Q: The target is an HD domain-containing protein from Chloroflexota: MSSRQRWFYRTRQFISALIAVIHLEERVLLVRALSDPQLLLFERMPRFVQRHSLDVYHTLVRTGHTNPYLLQAALLHDCGKVDEEGRAIPLLYYGLIVLLQHHAPGWYERAARNGRGVLYPFALHASHEKRSVAYAESVGSHPDVVRILRDYAEQRATPCAQALRAADDAN

The starting nanobody, numbered sequentially, is: QVQLQESGGGLVQAGGSLRLSCKASGIISSMTLATWYRQAPGKERELVALIIGGNVALTVDSVKGRFTISRDNVQNTVYLEMNNLKPEDTAVYYCNARGTDLTDQYWGQGTQVTVSS

Folding the sequences together gives this model.
Amino acid sequence: MSSRQRWFYRTRQFISALIAVIHLEERVLLVRALSDPQLLLFERMPRFVQRHSLDVYHTLVRTGHTNPYLLQAALLHDCGKVDEEGRAIPLLYYGLIVLLQHHAPGWYERAARNGRGVLYPFALHASHEKRSVAYAESVGSHPDVVRILRDYAEQRATPCAQALRAADDAN
Amino acid sequence: QVQLQESGGGLVQAGGSLRLSCKASGIISSMTLATWYRQAPGKERELVALIIGGNVALTVDSVKGRFTISRDNVQNTVYLEMNNLKPEDTAVYYCNARGTDLTDQYWGQGTQVTVSS
């Protein structure tokens, strides 16, 4: 693949992430499903992360899940991809993260551990699940929401965490 | 050991103002995520306001426009400015804070706010 072909592919993916659409009915859904403090956590995420979180929510609903706390966990599970200062993972770093985790996981772990400056996005990515648990708890989420997110972050095989994992993997 | 010290509570007439402070002792970085809760007699504890980092603040609808949360990074202190106080604001106010690690959370002992009609 030529460098021009890779540039077009990355540019198109970048543009698609920039124009990720949240429909009017989904804004109504968010207001109904989330408390105002929880909605703050959702709205702080980059739009492409918001889109992904809604896709996970819709997958759970389509596969028959009605537990409101599982559905809230789906909407919030990536809210830790934005840190306390509003920094998010740049879109281009997601490509690097996938490559390093697949081809050089030791380098990914070192970058995440030493994450300062240009390496900070790796540290942010490596800690985002733990951060999501802390954020969800801090805004007064129901204990079941926090438990589902904690089980998910710790890779426990509880029914709700497994359902969330399956829905996340499908998107 | 990190402890949170709330201060600024007391008795005030309706329409009055109070400023609550929540100061972390020990580790300076313990206030990157901070929350004020209140608990009135016979009620469950409820969120009042939160601040994430230095810039993102939220107050709940029942106090919106009257209460303001802010943070002083130098003093490692979080404030809750309470204006136009009403008798229904009477409660024990609690501060909760997390540092940069986010896994350790700390609670203050609470400060009583009483608003007389």

A: Every structure and outcome here is a computed prediction, not a measurement.

Q: Take L102→S in the nanobody's CDR3, where leucine rests against the target's E84, R131 and A134. True or false: this mutant and the starting template are predicted to bind about equally.

A: False; it fares far worse, with no reliable placement on the target. Serine probably leaves too little nonpolar surface for that patch.

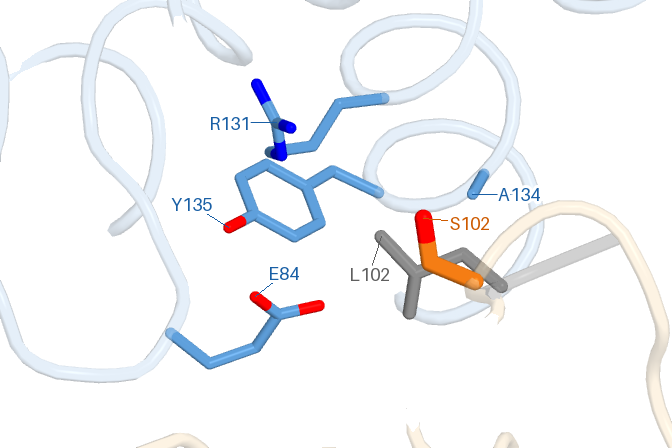
L102→S beside target E84, R131, A134 and Y135, with the old side chain gray, the new orange and the target blue. In every panel, a dashed line is a polar contact in that particular model; some don't hold up in repeat predictions, and the text doesn't count them.

Q: L33 contacts target Y135 and S138, L50 meets V139, and R98 touches A134 and salt-bridges to E137. Will L33→V, L50→A and R98→E strengthen predicted binding?

A: No, it is far weaker, and the pose is uncertain. Shrinking two leucines and facing E137 with a like charge could each hurt.

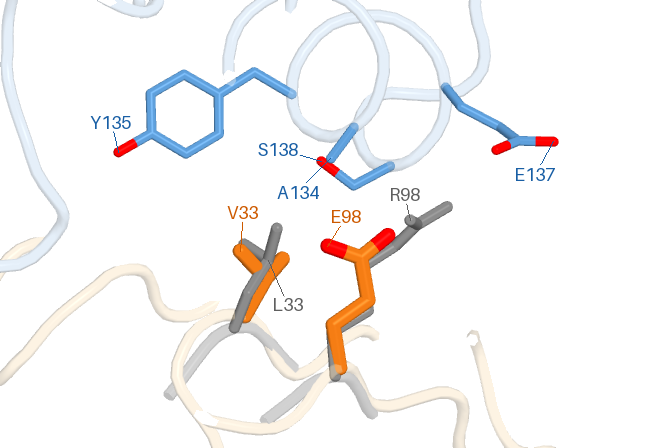
L33→V and R98→E, overlaid on the earlier pose, near target A134, Y135, E137 and S138.

Q: Does R98→W, replacing that partner of target A134 and E137, sacrifice predicted strength?

A: No, strength improves, and this becomes the template. Tryptophan lies against both residues, while binder L33 gains target A134, Y37 hydrogen-bonds to E137's backbone, and T103 to K130. Broad packing apparently outweighs the salt bridge.

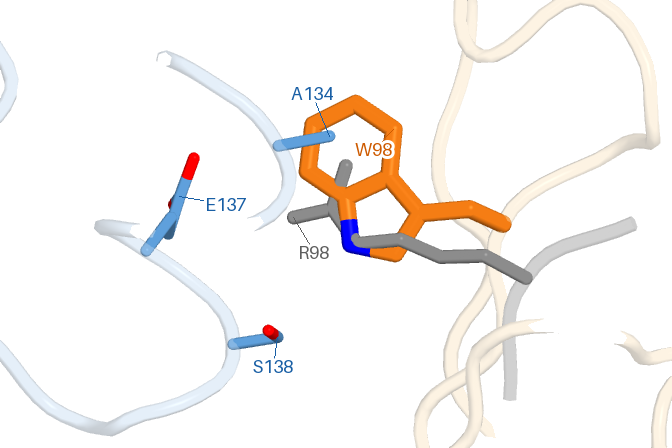
R98→W with target A134, E137 and S138.

Q: In CDR1, L33 now touches target A134, Y135 and S138. Is it true that L33→W leaves predicted binding about equal?

A: No, it is far worse. The ring reaches target L41 and E84 and keeps Y135 and S138, but both it and binder L102 lose A134. Its bulk may disturb the fit.

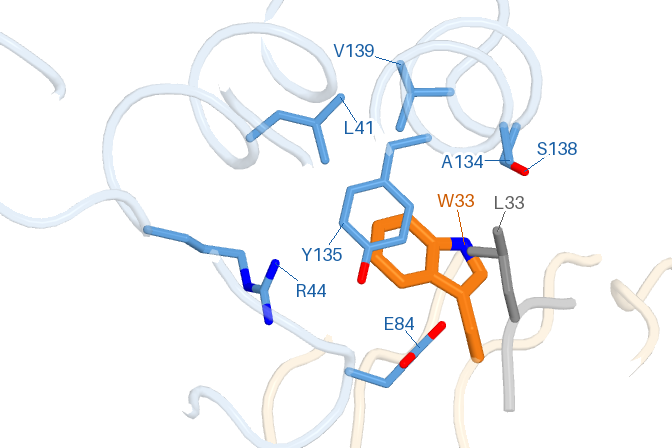
L33→W amid target L41, E84, A134, Y135 and S138.

Q: V56 in CDR2 sits against target L40. Will V56→I give a stronger modelled grip?

A: No, about the same, so the template stays. Isoleucine keeps L40 and adds target R44, seemingly to little benefit.

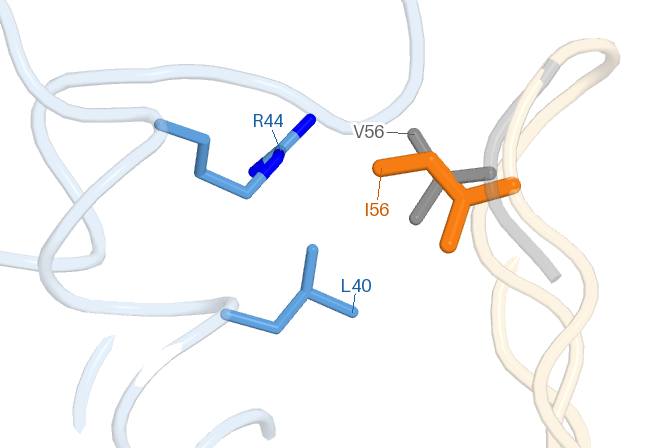
V56→I beside target L40 and R44.

Q: D101's backbone hydrogen-bonds to target K130. Does D101→N cost predicted strength?

A: Yes. Asparagine only grazes K130, and binder Y37 loses its bond to target E137. The negative charge may help hold the loop near the lysine.

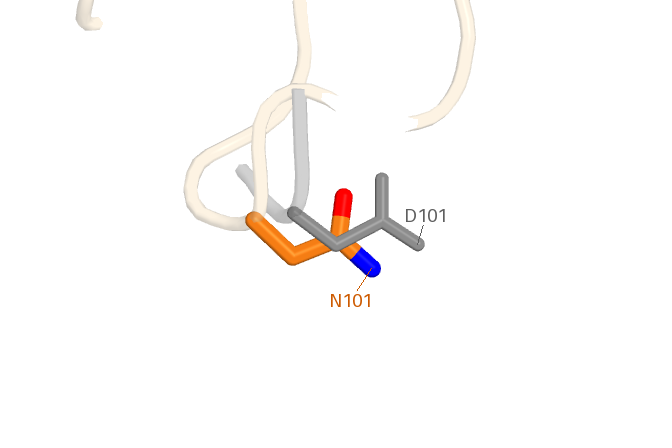
D101→N, with no target residue close enough to draw.

Q: G54 brushes target E85, L58 covers P37 and L40, and T103 hydrogen-bonds to K130. True or false: G54→R, L58→V and T103→D together leave predicted binding level.

A: False; it is worse. Aspartate forms a salt bridge with K130, but arginine merely skims E84 and E85, valine loses P37, and binder L102 leaves target A134. Lost packing may dominate, though no edit is isolated.

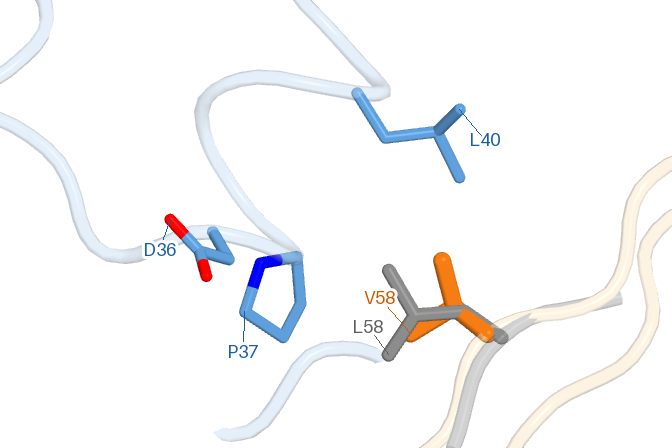
L58→V near target D36, P37 and L40.

Q: I52 contacts target R44, E84 and Y135, G53 grazes E84 and E85, and W98 covers A134 and E137. Will I52→F, G53→K and W98→R tighten predicted binding?

A: No, it is about as strong, and the template stands. Phenylalanine keeps isoleucine's partners, lysine leans on both glutamates, and arginine restores the E137 salt bridge and bonds to S138. Binder G54 gains a backbone bond with target E84, which L102 also touches, but the extra contacts that came with W98 vanish. Gains and losses may cancel.

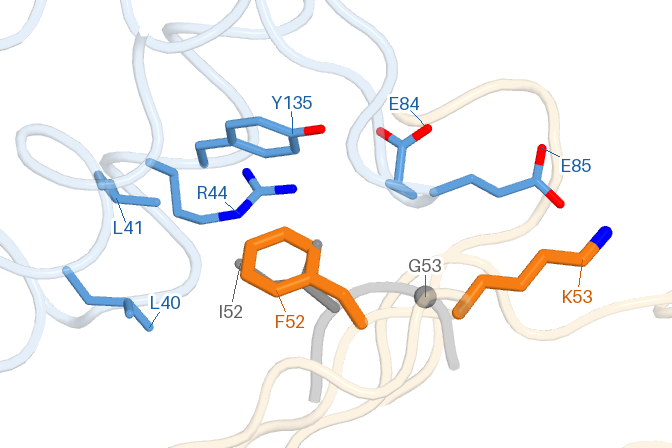
I52→F and G53→K near target R44, E84, E85 and Y135.

Q: T32 touches target E84, L33 meets A134, Y135 and S138, and V56 meets L40. Do T32→S, L33→W and V56→Y sacrifice predicted strength?

A: Yes, heavily, and no dependable pose emerges. L33→W was damaging alone, making it the likeliest culprit.

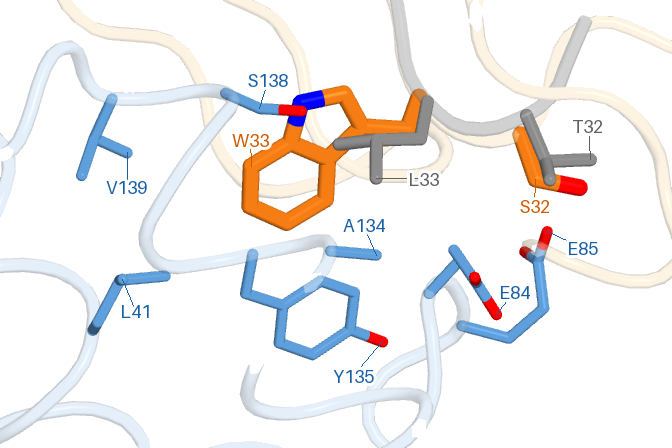
L33→W and T32→S near target E84, A134, Y135 and S138.

Q: I52 lies against target R44, E84 and Y135. True or false: I52→L is predicted to bind like the template.

A: False; it is far worse. Leucine keeps all those partners, and binder L33 loses target A134. Side-chain shape may matter, but the contacts hardly explain so large a drop.

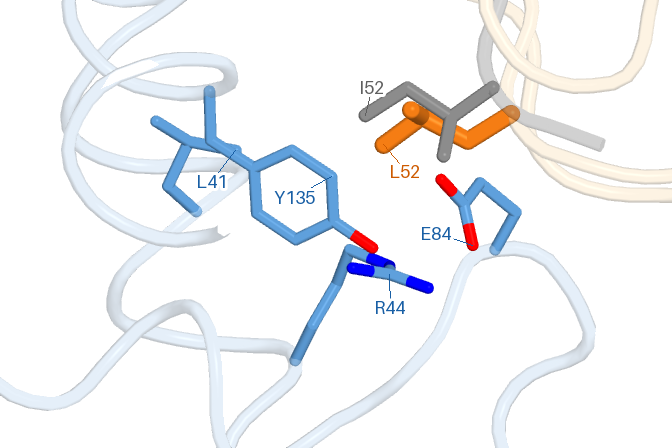
I52→L among target L41, R44, E84 and Y135.

Q: Consider I52→V at that same site, N55→D where there is no steady contact, and L58→T over target P37 and L40. Will modelled binding be stronger?

A: No, far weaker, without a trustworthy pose. Reduced hydrophobic coverage could be responsible, as could a new negative charge near target E84 and E85.

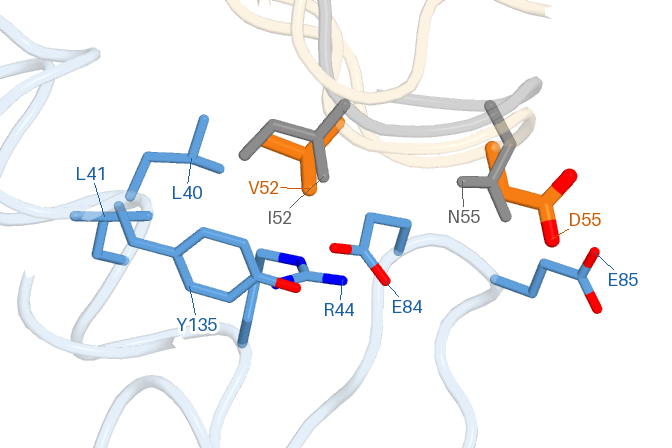
I52→V and N55→D near target R44, E84, E85 and Y135.

Q: L102 rests on target R131 and A134. Does L102→Q give up predicted strength?

A: Yes, a great deal. Glutamine keeps both contacts and hydrogen-bonds to target E84, while binder T103 loses its bond to K130. Together with the serine result, this suggests the site prefers a nonpolar side chain.

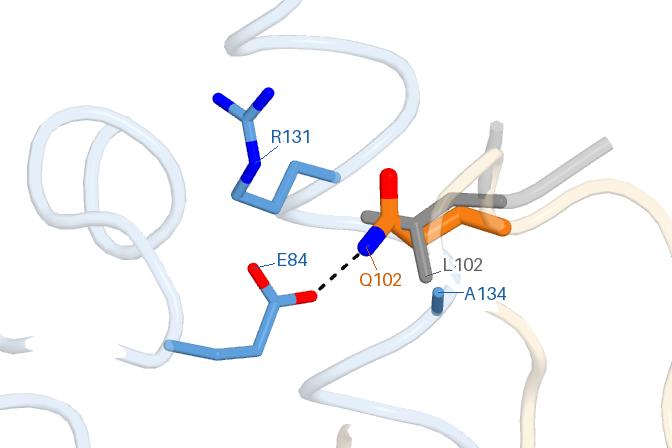
L102→Q with target E84, R131 and A134.

Q: L50 touches target V139, I52 meets R44, E84 and Y135, and T103 bonds to K130. Is it true that L50→I, I52→V and T103→K leave predicted binding about unchanged?

A: No, it is far worse, and the placement is unresolved. Lysine may repel K130, or the reshaped CDR2 side chains may fit poorly.

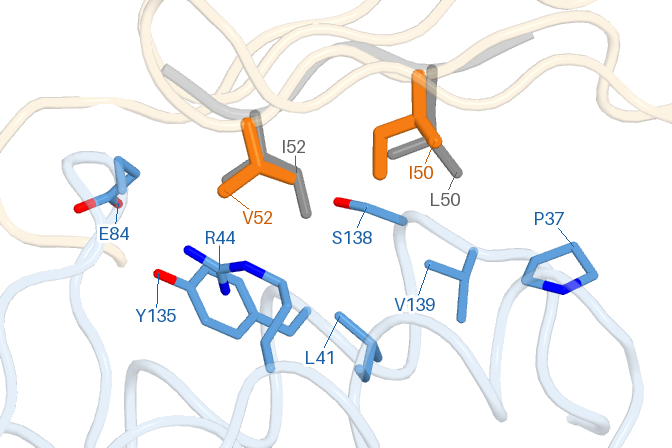
I52→V and L50→I near target R44, E84, Y135 and V139.

Q: T32 contacts target E84, G54 brushes E85, and V56 meets L40. Will T32→S, G54→N and V56→T let the nanobody engage more strongly in the predictions?

A: Yes, and this becomes the template. Serine keeps E84, threonine keeps L40, and asparagine hydrogen-bonds to E85. That bond is a plausible reason, but the edits share the credit.

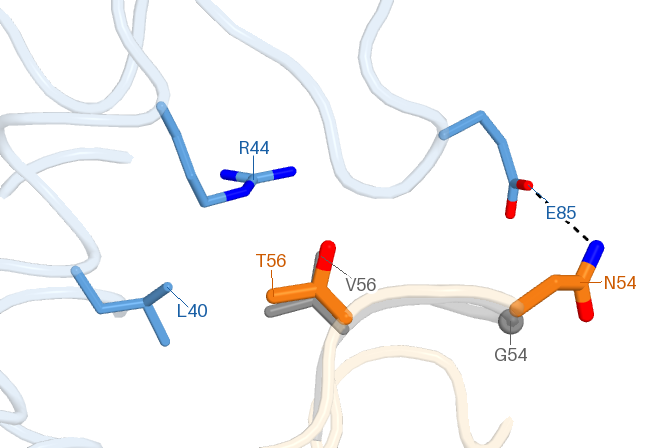
V56→T and G54→N beside target L40, R44 and E85.

Q: In this template L33 still contacts target A134, Y135 and S138. Does L33→W sacrifice predicted strength here?

A: Yes. Tryptophan again trades A134 for E84, and the bonds from binder N54 and T103 to target E85 and K130 disappear. The ring probably crowds the interface.

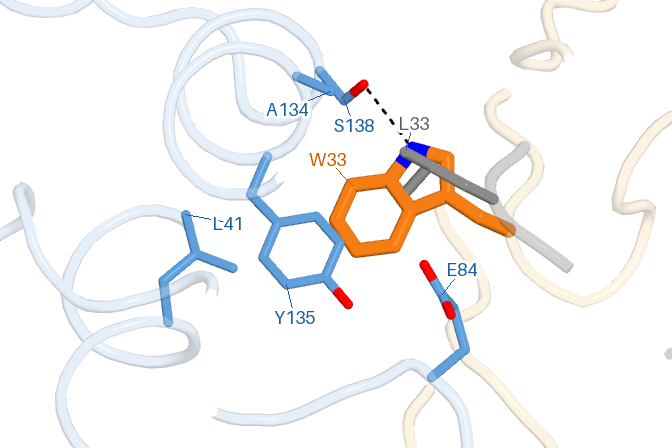
L33→W among target L41, E84, A134, Y135 and S138.

Q: Which design comes out best?

A: The one carrying T32→S, G54→N, V56→T and R98→W, predicted to bind far better than the start, with a confident interface: QVQLQESGGGLVQAGGSLRLSCKASGIISSMSLATWYRQAPGKERELVALIIGNNTALTVDSVKGRFTISRDNVQNTVYLEMNNLKPEDTAVYYCNAWGTDLTDQYWGQGTQVTVSS

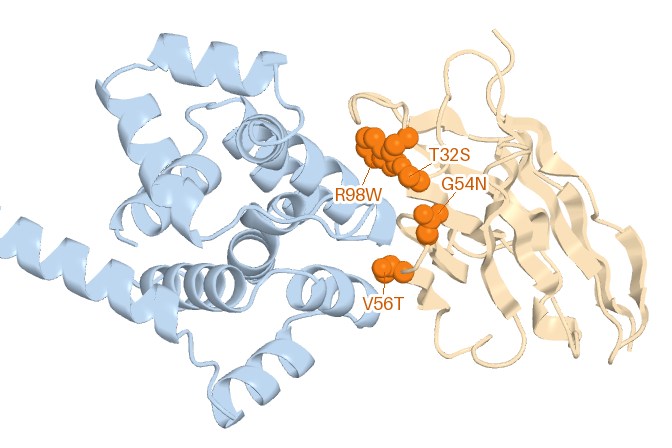
The final complex, with the target pale blue, the nanobody pale orange and the changed side chains as orange spheres.

Q: What does this target want from a binder?

A: The predictions favor nonpolar packing against its helices: binder L33 on target A134, Y135 and S138, W98 on A134 and E137, L102 on R131 and A134, and I52 by R44 and E84. Binder L47, L50 and L58 cover target P37, V139 and L40, though none was varied alone.

Polar contacts complete the favored design: binder N54 bonds to target E85, T103 to K130, Q105 to E137, and Y37 to S138's backbone. Aspartate is preferred over asparagine at binder position 101, while 56 accepts valine, isoleucine or, in combination, threonine.

The predictions argue against tryptophan at 33, polar residues at 102 and leucine at 52, and every combination that shrank 50, 52 or 58 also fared worse. A new hydrogen bond or salt bridge is not expected to help reliably when it comes at the expense of nonpolar packing.